The target was a DUF771 domain-containing protein from Lactococcus: MEQQMLTAQVTLVIPEDKVLIDKVEYQELKKSHLVTIDSMQEFCSYAGWSPDTMTKILLKPSIRNSIDIERNEEGWAYYGLGQGNHWWFLAEQAMDFIKNDLKKYIGK

The starting binder was an antibody Fv: VH: QVQLQQSGPELVKPGASVKISCKASGYIFPFSHASWVKQRPGEGPEWIGRIYLPKGDTSSTGKFKDKATLTADKSSNTAYIHLSSLTSEDSAVYFCARWDNVLNTSYWGQGTTLTVSS VL: DIQMTQSPASLSASVGEAVTITCRLSENADNYLAWYQQKQGKSPQLLVYRASKLAEGVPSRFSGSGSGTQFSLKINSLQPEDFGTYYCQHTLSDILTFGGGTKLEIK

This is the structural model for those sequences.
């Protein structure tokens, strides 16, 4: 197994038991183990959509202006357009988008 | 813990320029933005503009496009606002703010009081 | 620029009461609206982002709702520390306009 990141690197297996940590410690752990989805192909695998379909949707100005990390301070998608760039996503927001928001854009 | 530390108060004459700094201590996700906000006494906050730190791209309202220039130094994790051709209308507290898109929270500087007196 | 209208402009209420503050926008913001609290002499403090998500450490008596062009902030069971001024902010895209504010005074 070359790379395992829930994370694109979840460095934690879900413990058999719960752990008790304070909120500050949890936030520092979250920052130090940033979880990303590191390709359009991986993102699409969670959504069940083709990369071509997903790219078309994410390029719509209304969607891009809200999710593009470069255009919206609350953004979570890095648009891998142009030479030397590839798509990546902040995993928590990306999975939330798939779960709760993606269907709003079907057929648009 | 993240803190935004702004440079100290400024007292300047009309027509001068001033540069206010905002330095972050602690870690903020580098693919993020910094905003600047003006607030005159007894008034609400007025958003000036923001800068995308990795590339230095900026956006601002039309009111501030000729008044304010936003820059940043990634290596020192510091954002700057340069205010030019100052008048008494520029007297205000200026805040910097940064959004943390990993933790979904904002950090605010303590504010910098600018007084432009003739 | 988006026009943002907060109402009411000011409000008095007693500890234990519930209040609702509204924000109306001239353009659709989907759910990209934030709410801030500002105490006199302090910087704004985030309460709600994405219309309805509570910021870290914000008490559950605060709640945000709405989408599109109409949004509300509700404070249940007011506490003495809730006195201050409340602002909405449009957070969609690259211009992040603030509303005019609602001053909340505790009787």
């Amino acid at each position: 197994m070359e790379q395992q990141m829930l994370t694109a690197q979840v460095t934690l297996v879900i413990p058999e038991d719960k752990v008790l940590i304070d909120k500050v410690e949890y936030q520092e752990l979250k920052k130090s183990h940033l979880v990303t989805i590191d390709s359009m192909q991986e993102f699409c695998s969670y959504a069940g959509w083709s990369p071509d379909t997903m790219t078309k949707i994410l390029l719509k100005p209304s969607i891009r202006n809200s999710i593009d990390i470069e255009r919206n301070e609350e953004g979570w998608a890095y648009y891998g357009l142009g030479q030397g760039n590839h798509w990546w996503f902040l995993a928590e927001q990306a999975m939330d988008f798939i779960k709760n928001d993606l269907k709003k854009y079907i057929g648009k | 813990q993240v803190q935004l530390q702004q440079s100290g108060p400024e007292l300047v004459k009309p027509g001068a320029s001033v540069k206010i700094s905002c330095k972050a201590s602690g870690y903020i996700f580098p693919f993020s933005h910094a905003s600047w906000v003006k607030q005159r006494p007894g008034e609400g906050p007025e958003w000036i503009g923001r800068i995308y730190l990795p590339k230095g791209d900026t956006s601002s309202t039309g009111k501030f496009k000729d008044k304010a220039t936003l820059t940043a130094d990634k290596s020192s994790n510091t954002a700057y606002i340069h205010l030019s051709s100052l008048t008494s209308e520029d007297s205000a507290v200026y805040f910097c703010a940064r959004w943390d898109n990993v933790l979904n929270t904002s950090y605010w500087g303590q504010g910098t009081t600018l007084t432009v007196s003739s | 620029d988006i026009q943002m209208t907060q109402s009411p402009a000011s409000l008095s209420a007693s500890v234990g009461e519930a209040v609702t503050i509204t924000c109306r926008l001239s353009e659709n913001a989907d759910n990209y609206l934030a709410w801030y609290q500002q105490k006199q002499g302090k910087s704004p403090q985030l309460l709600v982002y994405r219309a309805s998500k509570l910021a870290e450490g914000v008490p559950s008596r605060f709640s945000g709702s709405g989408s599109g062009t109409q949004f509300s902030l509700k404070i249940n069971s007011l506490q003495p520390e809730d006195f201050g001024t409340y602002y909405c902010q449009h957070t969609l895209s690259d211009i992040l306009t603030f509303g005019g504010g609602t001053k909340l005074e505790i009787k």

The site centred on a target loop running from Ile69 to Trp76, made acidic by Glu70, Glu73 and Glu74. Beside it lay a hydrophobic patch around Trp88 and Leu90, while nearby helices contributed Lys31, Asn65, Ser66 and Gln93. Antibody residues are labelled heavy or light throughout and numbered sequentially along each chain; unlabelled residues belong to the target. All structures and outcomes here were computed by a prediction model, and real binding may differ.

## Design 1

Heavy F31I with heavy L103D was predicted to bind far worse than the starting antibody, the first baseline. Heavy Phe31, in CDR-H1, had rested against Ile69 and Trp88, and heavy Leu103, in CDR-H3, against Lys31. The variant could not be placed reliably. Although aspartate can pair with lysine, losing an aromatic face and a hydrophobic side chain together may have outweighed any such attraction.

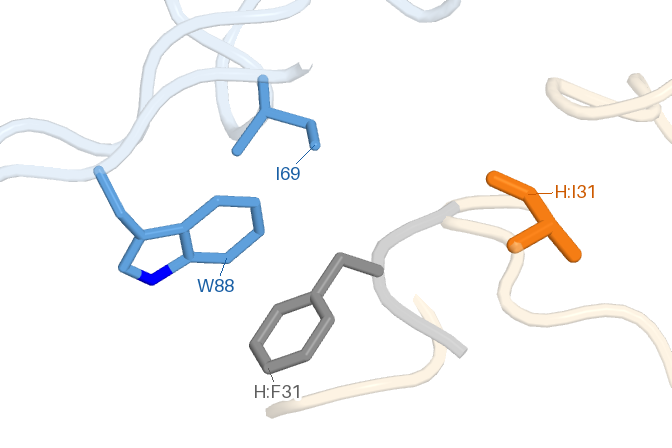
Heavy F31I is overlaid on the baseline pose, with the old side chain gray, the new one orange, and target Ile69 and Trp88 blue. Dashes in these pictures mark polar contacts in a single prediction; only those that persist from model to model count as bonds in the text.

## Design 2

Heavy K55P and heavy Y107A together were predicted to be strongly deleterious. Heavy Lys55, in CDR-H2, had formed a salt bridge with Glu70, whereas heavy Tyr107, in CDR-H3, had no consistent target contact. No convincing complex emerged. Proline removes the charge and constrains the backbone, but the alanine may also have deprived CDR-H3 of support.

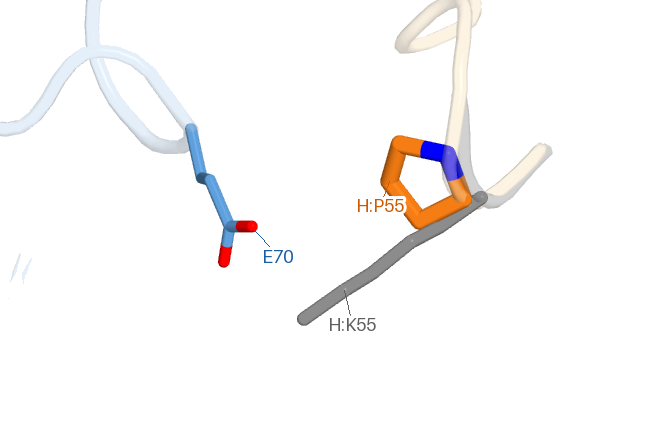
Heavy K55P is laid onto the baseline pose beside target Glu70.

## Design 3

With heavy F29I and heavy N101G, the antibody was less likely to bind, by the model. Heavy Phe29, in CDR-H1, had covered Trp88 and Leu90; isoleucine only grazed Leu90. In CDR-H3, glycine kept the backbone hydrogen bond to Gln93 but lost the asparagine's bond to the Gly75 backbone and its contact with Leu90. Both smaller side chains thus withdrew from the same patch.

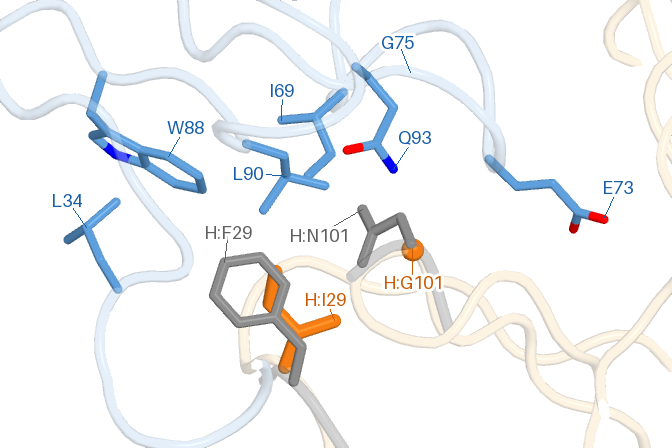
Heavy N101G and F29I are shown with target residues including Gly75, Trp88, Leu90 and Gln93.

## Design 4

Combining heavy Y52M with heavy N101L was predicted to destabilize the complex severely. Heavy Tyr52, in CDR-H2, had lain against Glu70, and heavy Asn101 had bonded to the Gly75 backbone. Methionine lacks the flat ring and leucine the polar amide, so either loss could have mattered, though the new arrangement was too uncertain to interpret.

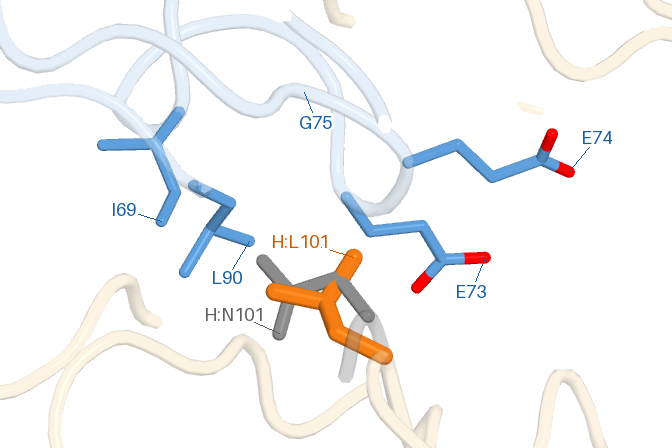
Heavy N101L appears among target Ile69, Glu73, Glu74, Gly75 and Leu90.

## Design 5

Heavy Y52T plus light Y32F was predicted to bind much worse. Light Tyr32, in CDR-L1, had touched Ser66 and Glu74 and hydrogen-bonded to the Ser66 backbone. Phenylalanine removed its hydroxyl, while threonine removed the heavy-chain ring beside Glu70. The model found no dependable placement, and the two effects could not be separated.

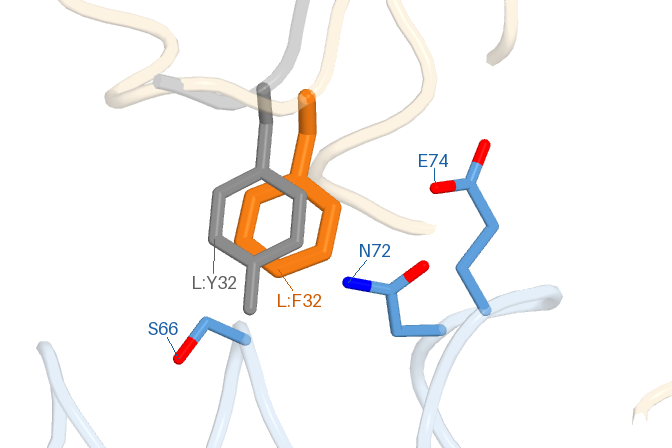
Light Y32F is shown with target Ser66, Asn72 and Glu74.

## Design 6

The CDR-H2 substitutions heavy R50E and heavy K55R made binding far less likely, by the model. Heavy Arg50 had donated a hydrogen bond to the Arg71 backbone, and heavy Lys55 had paired with Glu70. The variant's contacts were unresolved. K55R conserved the charge, so the likelier culprit was the glutamate introduced next to an acidic loop.

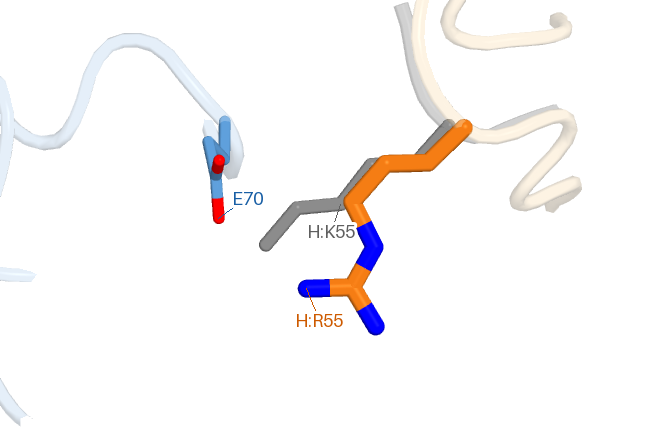
Heavy K55R is superimposed on the baseline pose near target Glu70.

## Design 7

Heavy S35G with light Y49W was predicted to be highly deleterious. Heavy Ser35, in CDR-H1, had only brushed Glu73, and light Tyr49, in the framework, had no persistent target contact. The variant had no reliable binding geometry, which those sparse contacts do not explain.

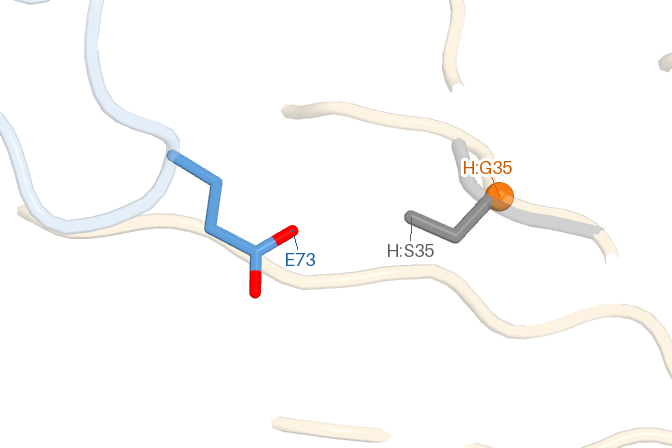
Heavy S35G is overlaid on the baseline pose with target Glu73.

## Design 8

Heavy R50K with light S93Y was predicted to bind better. The lysine preserved the hydrogen bond to the Arg71 backbone and also lay against Glu73. In CDR-L3, light Ser93 had scarcely reached the target; tyrosine leaned on Asn65 and Arg71, and its backbone bonded to Asn72. Light Arg50, in CDR-L2, also gained a salt bridge with Glu74. Retaining positive charge while covering more surface plausibly helped, and both substitutions entered the baseline.

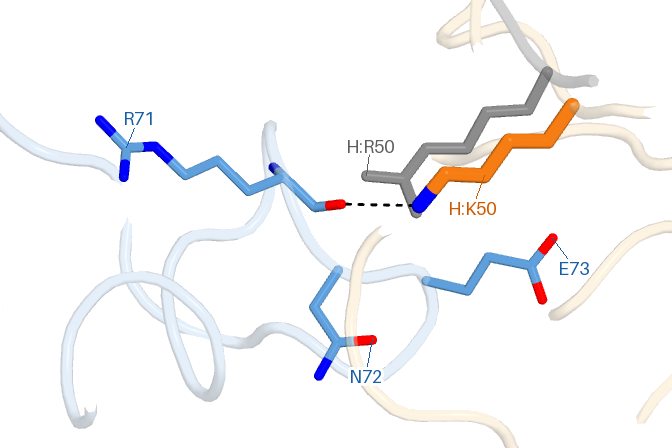
Heavy R50K is shown beside target Arg71, Asn72 and Glu73.

## Design 9

Heavy G26R and heavy Y27V, neighbours in CDR-H1, were predicted to destabilize the complex greatly. In the new baseline, heavy Gly26 made no regular contact and heavy Tyr27 merely skimmed Leu29. The variant could not be positioned with confidence. Direct contacts offer little explanation, though replacing a glycine and an aromatic residue might have reshaped the loop.

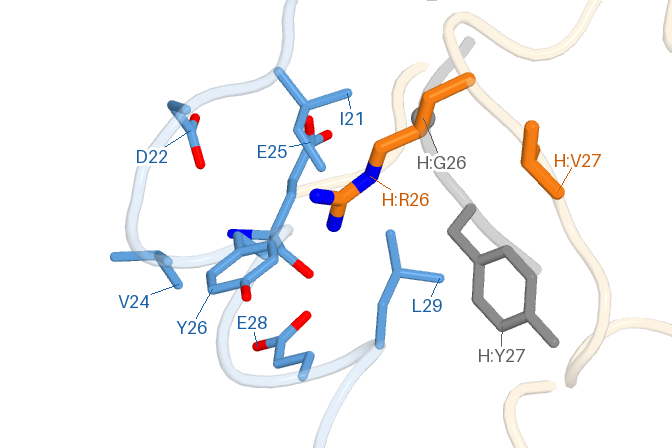
Heavy Y27V and G26R are laid onto the baseline pose near target residues including Glu25, Tyr26, Glu28 and Leu29.

## Design 10

In CDR-L3, light L92N and light L96R were together predicted to stabilize the complex. The leucines had simply rested against Ser66 and Glu73, respectively. Light Asn92 now made a backbone hydrogen bond to Ser66, while light Arg96 stayed against Glu73, formed a salt bridge with it and bonded to Asn72. A long cationic side chain seems well matched to this acidic loop.

The antibody also shifted. Heavy Tyr27 settled against Lys31, heavy Asn104 bonded to Gln93, and light Lys53 paired with Asp96. Light Tyr32 lost its bond to Ser66, and both it and light Arg50 lost packing against Glu74. This design became the baseline.

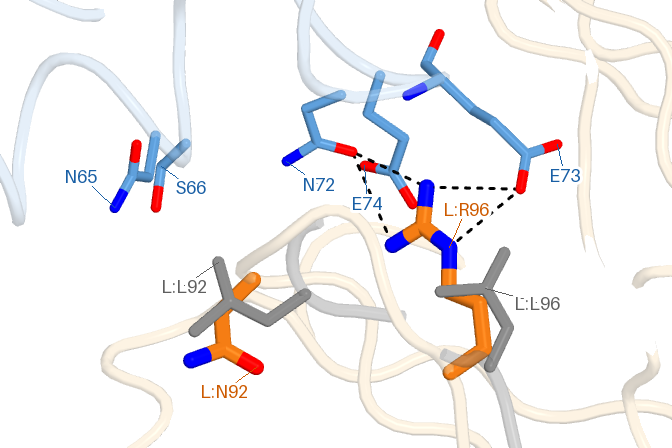
Light L96R and L92N appear with target Asn65, Ser66, Asn72, Glu73 and Glu74.

## Design 11

The antibody carrying heavy W99Q and light T91L was predicted to bind far worse. Heavy Trp99, in CDR-H3, had spread across Glu73 and Glu74, while light Thr91, in CDR-L3, had bonded to Glu74 and, through its backbone, to Asn72. No trustworthy pose remained. Removing the broad indole and the hydroxyl together probably undermined the grip on the central loop.

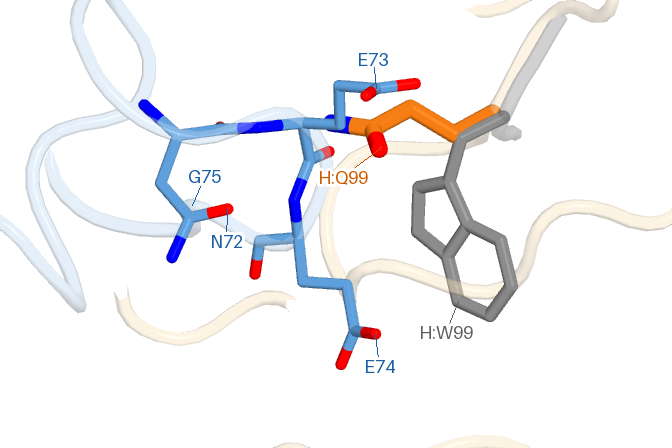
Heavy W99Q is superimposed on the baseline pose with target Asn72 through Gly75.

## Design 12

Heavy N104E with light N92Y was predicted to be deleterious. In CDR-H3, the glutamate still touched Gln93 but lost the asparagine's hydrogen bond and sat close to Glu92. Light Tyr92 kept the backbone bond to Ser66 and added one to Asn72. Elsewhere, heavy His33 and heavy Asn101 gained bonds to the target backbone, though the latter left Leu90. Charge repulsion may have outweighed the gains.

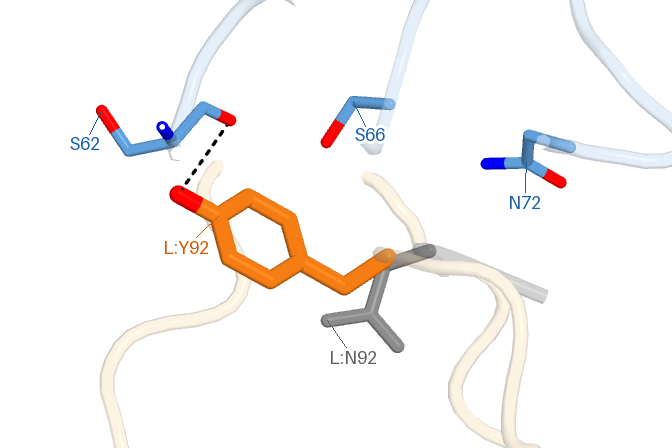
Light N92Y is shown with target Ser62, Ser66 and Asn72.

## Design 13

Heavy S35Y and heavy L103R left the antibody less likely to bind, by the model. The tyrosine, like the serine before it, hardly reached Glu73. Heavy Leu103 had nestled against Lys30 and Lys31, whereas arginine found no lasting contact, perhaps because the lysines repelled it. Heavy Tyr27 also lost its packing on Lys31. New salt bridges, from heavy Lys50 to Glu73 and light Arg50 to target Asp101, apparently did not compensate.

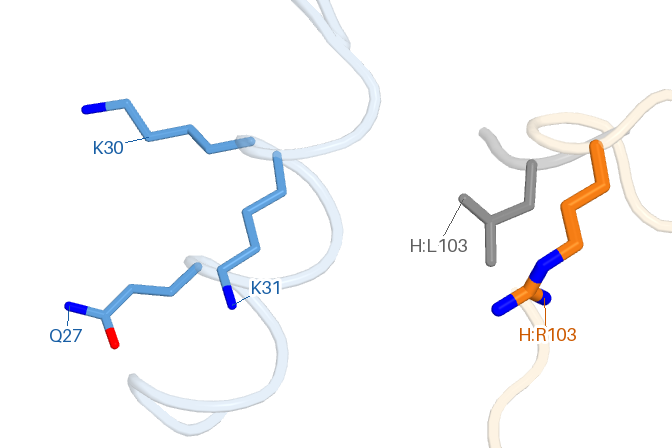
Heavy L103R appears near target Gln27, Lys30 and Lys31.

## Design 14

Heavy Y27D plus heavy F29Y was predicted to destabilize the complex severely. The aspartate retained the backbone bond to Lys31 but not the ring's packing against it. Heavy Tyr29 kept Leu90 and lost Trp88, possibly because its hydroxyl was awkward to bury, and heavy Asn101 traded Leu90 for a bond to the Glu73 backbone. Reduced hydrophobic coverage is a plausible explanation.

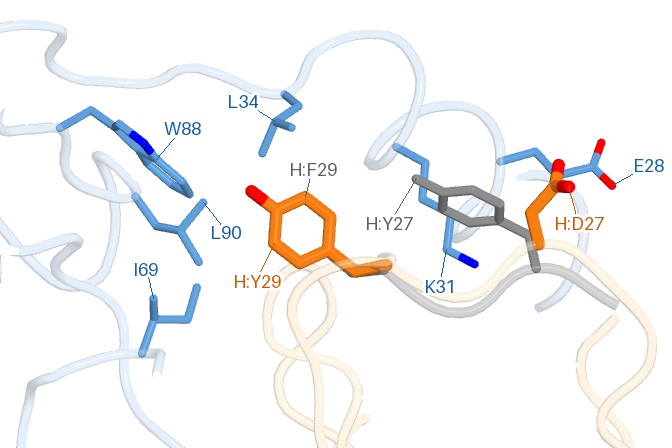
Heavy F29Y and Y27D are shown with target residues including Lys31, Trp88 and Leu90.

## Design 15

Heavy F31Y with light Y32L was predicted to be beneficial. Heavy Tyr31 preserved the aromatic contact with Ile69 and Trp88, while light Leu32 only grazed Asn72 and Ser66, where the old ring had rested. These local changes hardly explain the gain, which may have come from the neighbours. Heavy Phe29 reached Ile69, light Arg50 bonded to the Ser66 backbone, and heavy Asn101 exchanged Leu90 for a bond to the Glu73 backbone, although heavy Tyr27 stopped packing against Lys31. Both substitutions were carried into the baseline.

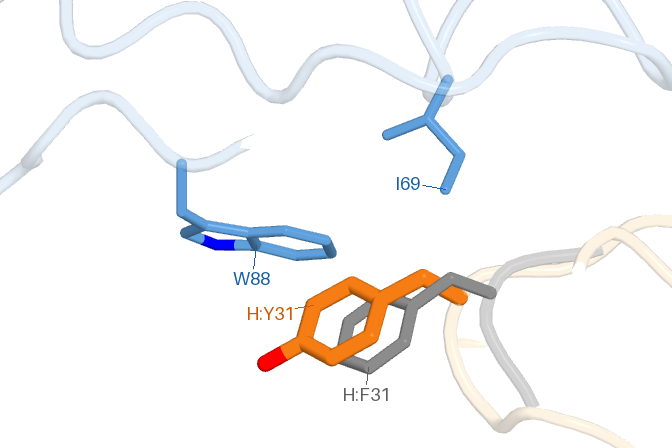
Heavy F31Y is shown beside target Ile69 and Trp88.

## Design 16

With light R50G and light R96K, the antibody was predicted to bind worse. Light Arg50 had hydrogen-bonded to Ser66 and Glu74 and formed a salt bridge with the latter; glycine kept none of this. Light Arg96 had bridged Glu73 and Glu74 and bonded to Asn72, whereas lysine held only the Glu73 salt bridge. Arginine's ability to engage several partners at once probably mattered here.

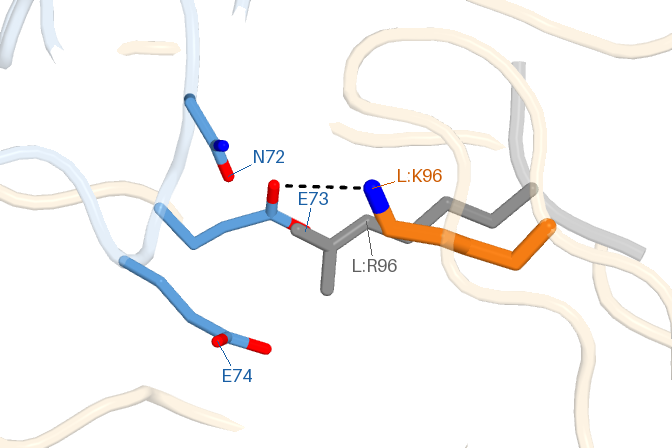
Light R96K appears with target Asn72, Glu73 and Glu74.

## Design 17

Heavy S35I and light Y93Q were jointly predicted to be strongly deleterious. Isoleucine pressed against Glu73, which serine had only brushed, while glutamine lost the tyrosine's hold on Asn65 and Arg71. Heavy Lys50 swapped packing for a salt bridge with Glu73, and light Arg96 lost its packing there and its bridge to Glu74. Either the missing ring or crowding around Glu73 could have been responsible.

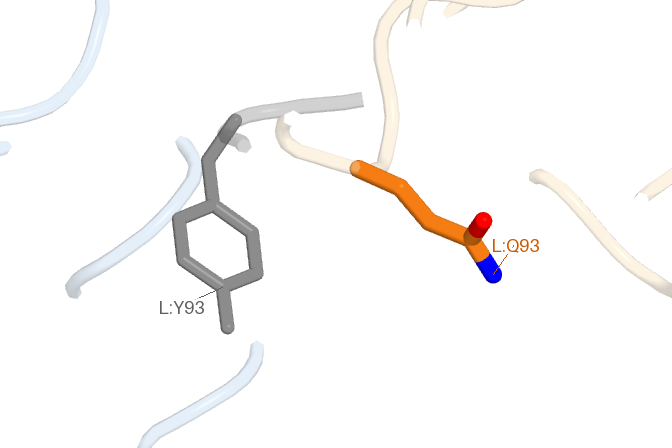
Light Y93Q is shown with the baseline laid onto the new pose and no target residue near enough to draw.

## What the predictions favor

Design 15 was the best overall, with this sequence: VH: QVQLQQSGPELVKPGASVKISCKASGYIFPYSHASWVKQRPGEGPEWIGKIYLPKGDTSSTGKFKDKATLTADKSSNTAYIHLSSLTSEDSAVYFCARWDNVLNTSYWGQGTTLTVSS VL: DIQMTQSPASLSASVGEAVTITCRLSENADNLLAWYQQKQGKSPQLLVYRASKLAEGVPSRFSGSGSGTQFSLKINSLQPEDFGTYYCQHTNYDIRTFGGGTKLEIK

It carried heavy F31Y and R50K and light Y32L, L92N, S93Y and L96R. It was predicted to bind far better than the start, with a confidently modelled interface.

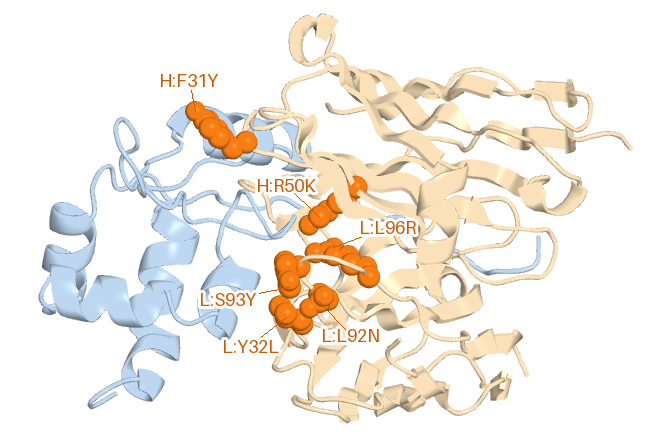
The final complex is shown with the target pale blue, the antibody pale orange, and side chains that differ from the start as orange spheres.

Because substitutions came in pairs, individual preferences remain inferences. Around the acidic loop, the predictions favor positive charge: lysine at heavy 50 and 55, and arginine at light 50 and 96. They also favor rings against that loop and its flank, at heavy Tyr52, heavy Trp99 and light Tyr93. The hydrophobic patch appears best served by phenylalanine at heavy 29 and an aromatic residue at heavy 31. Heavy Asn101 and heavy Asn104 supply neutral hydrogen-bonding groups, and heavy Leu103 suits the aliphatic stems of Lys30 and Lys31.

The predictions argue against acidic side chains at heavy 50 or 104, arginine at heavy 103, and replacing those key rings or heavy Tyr27 with nonaromatic residues. Heavy Ser35 seems best left alone, since every design that changed it was predicted to bind worse.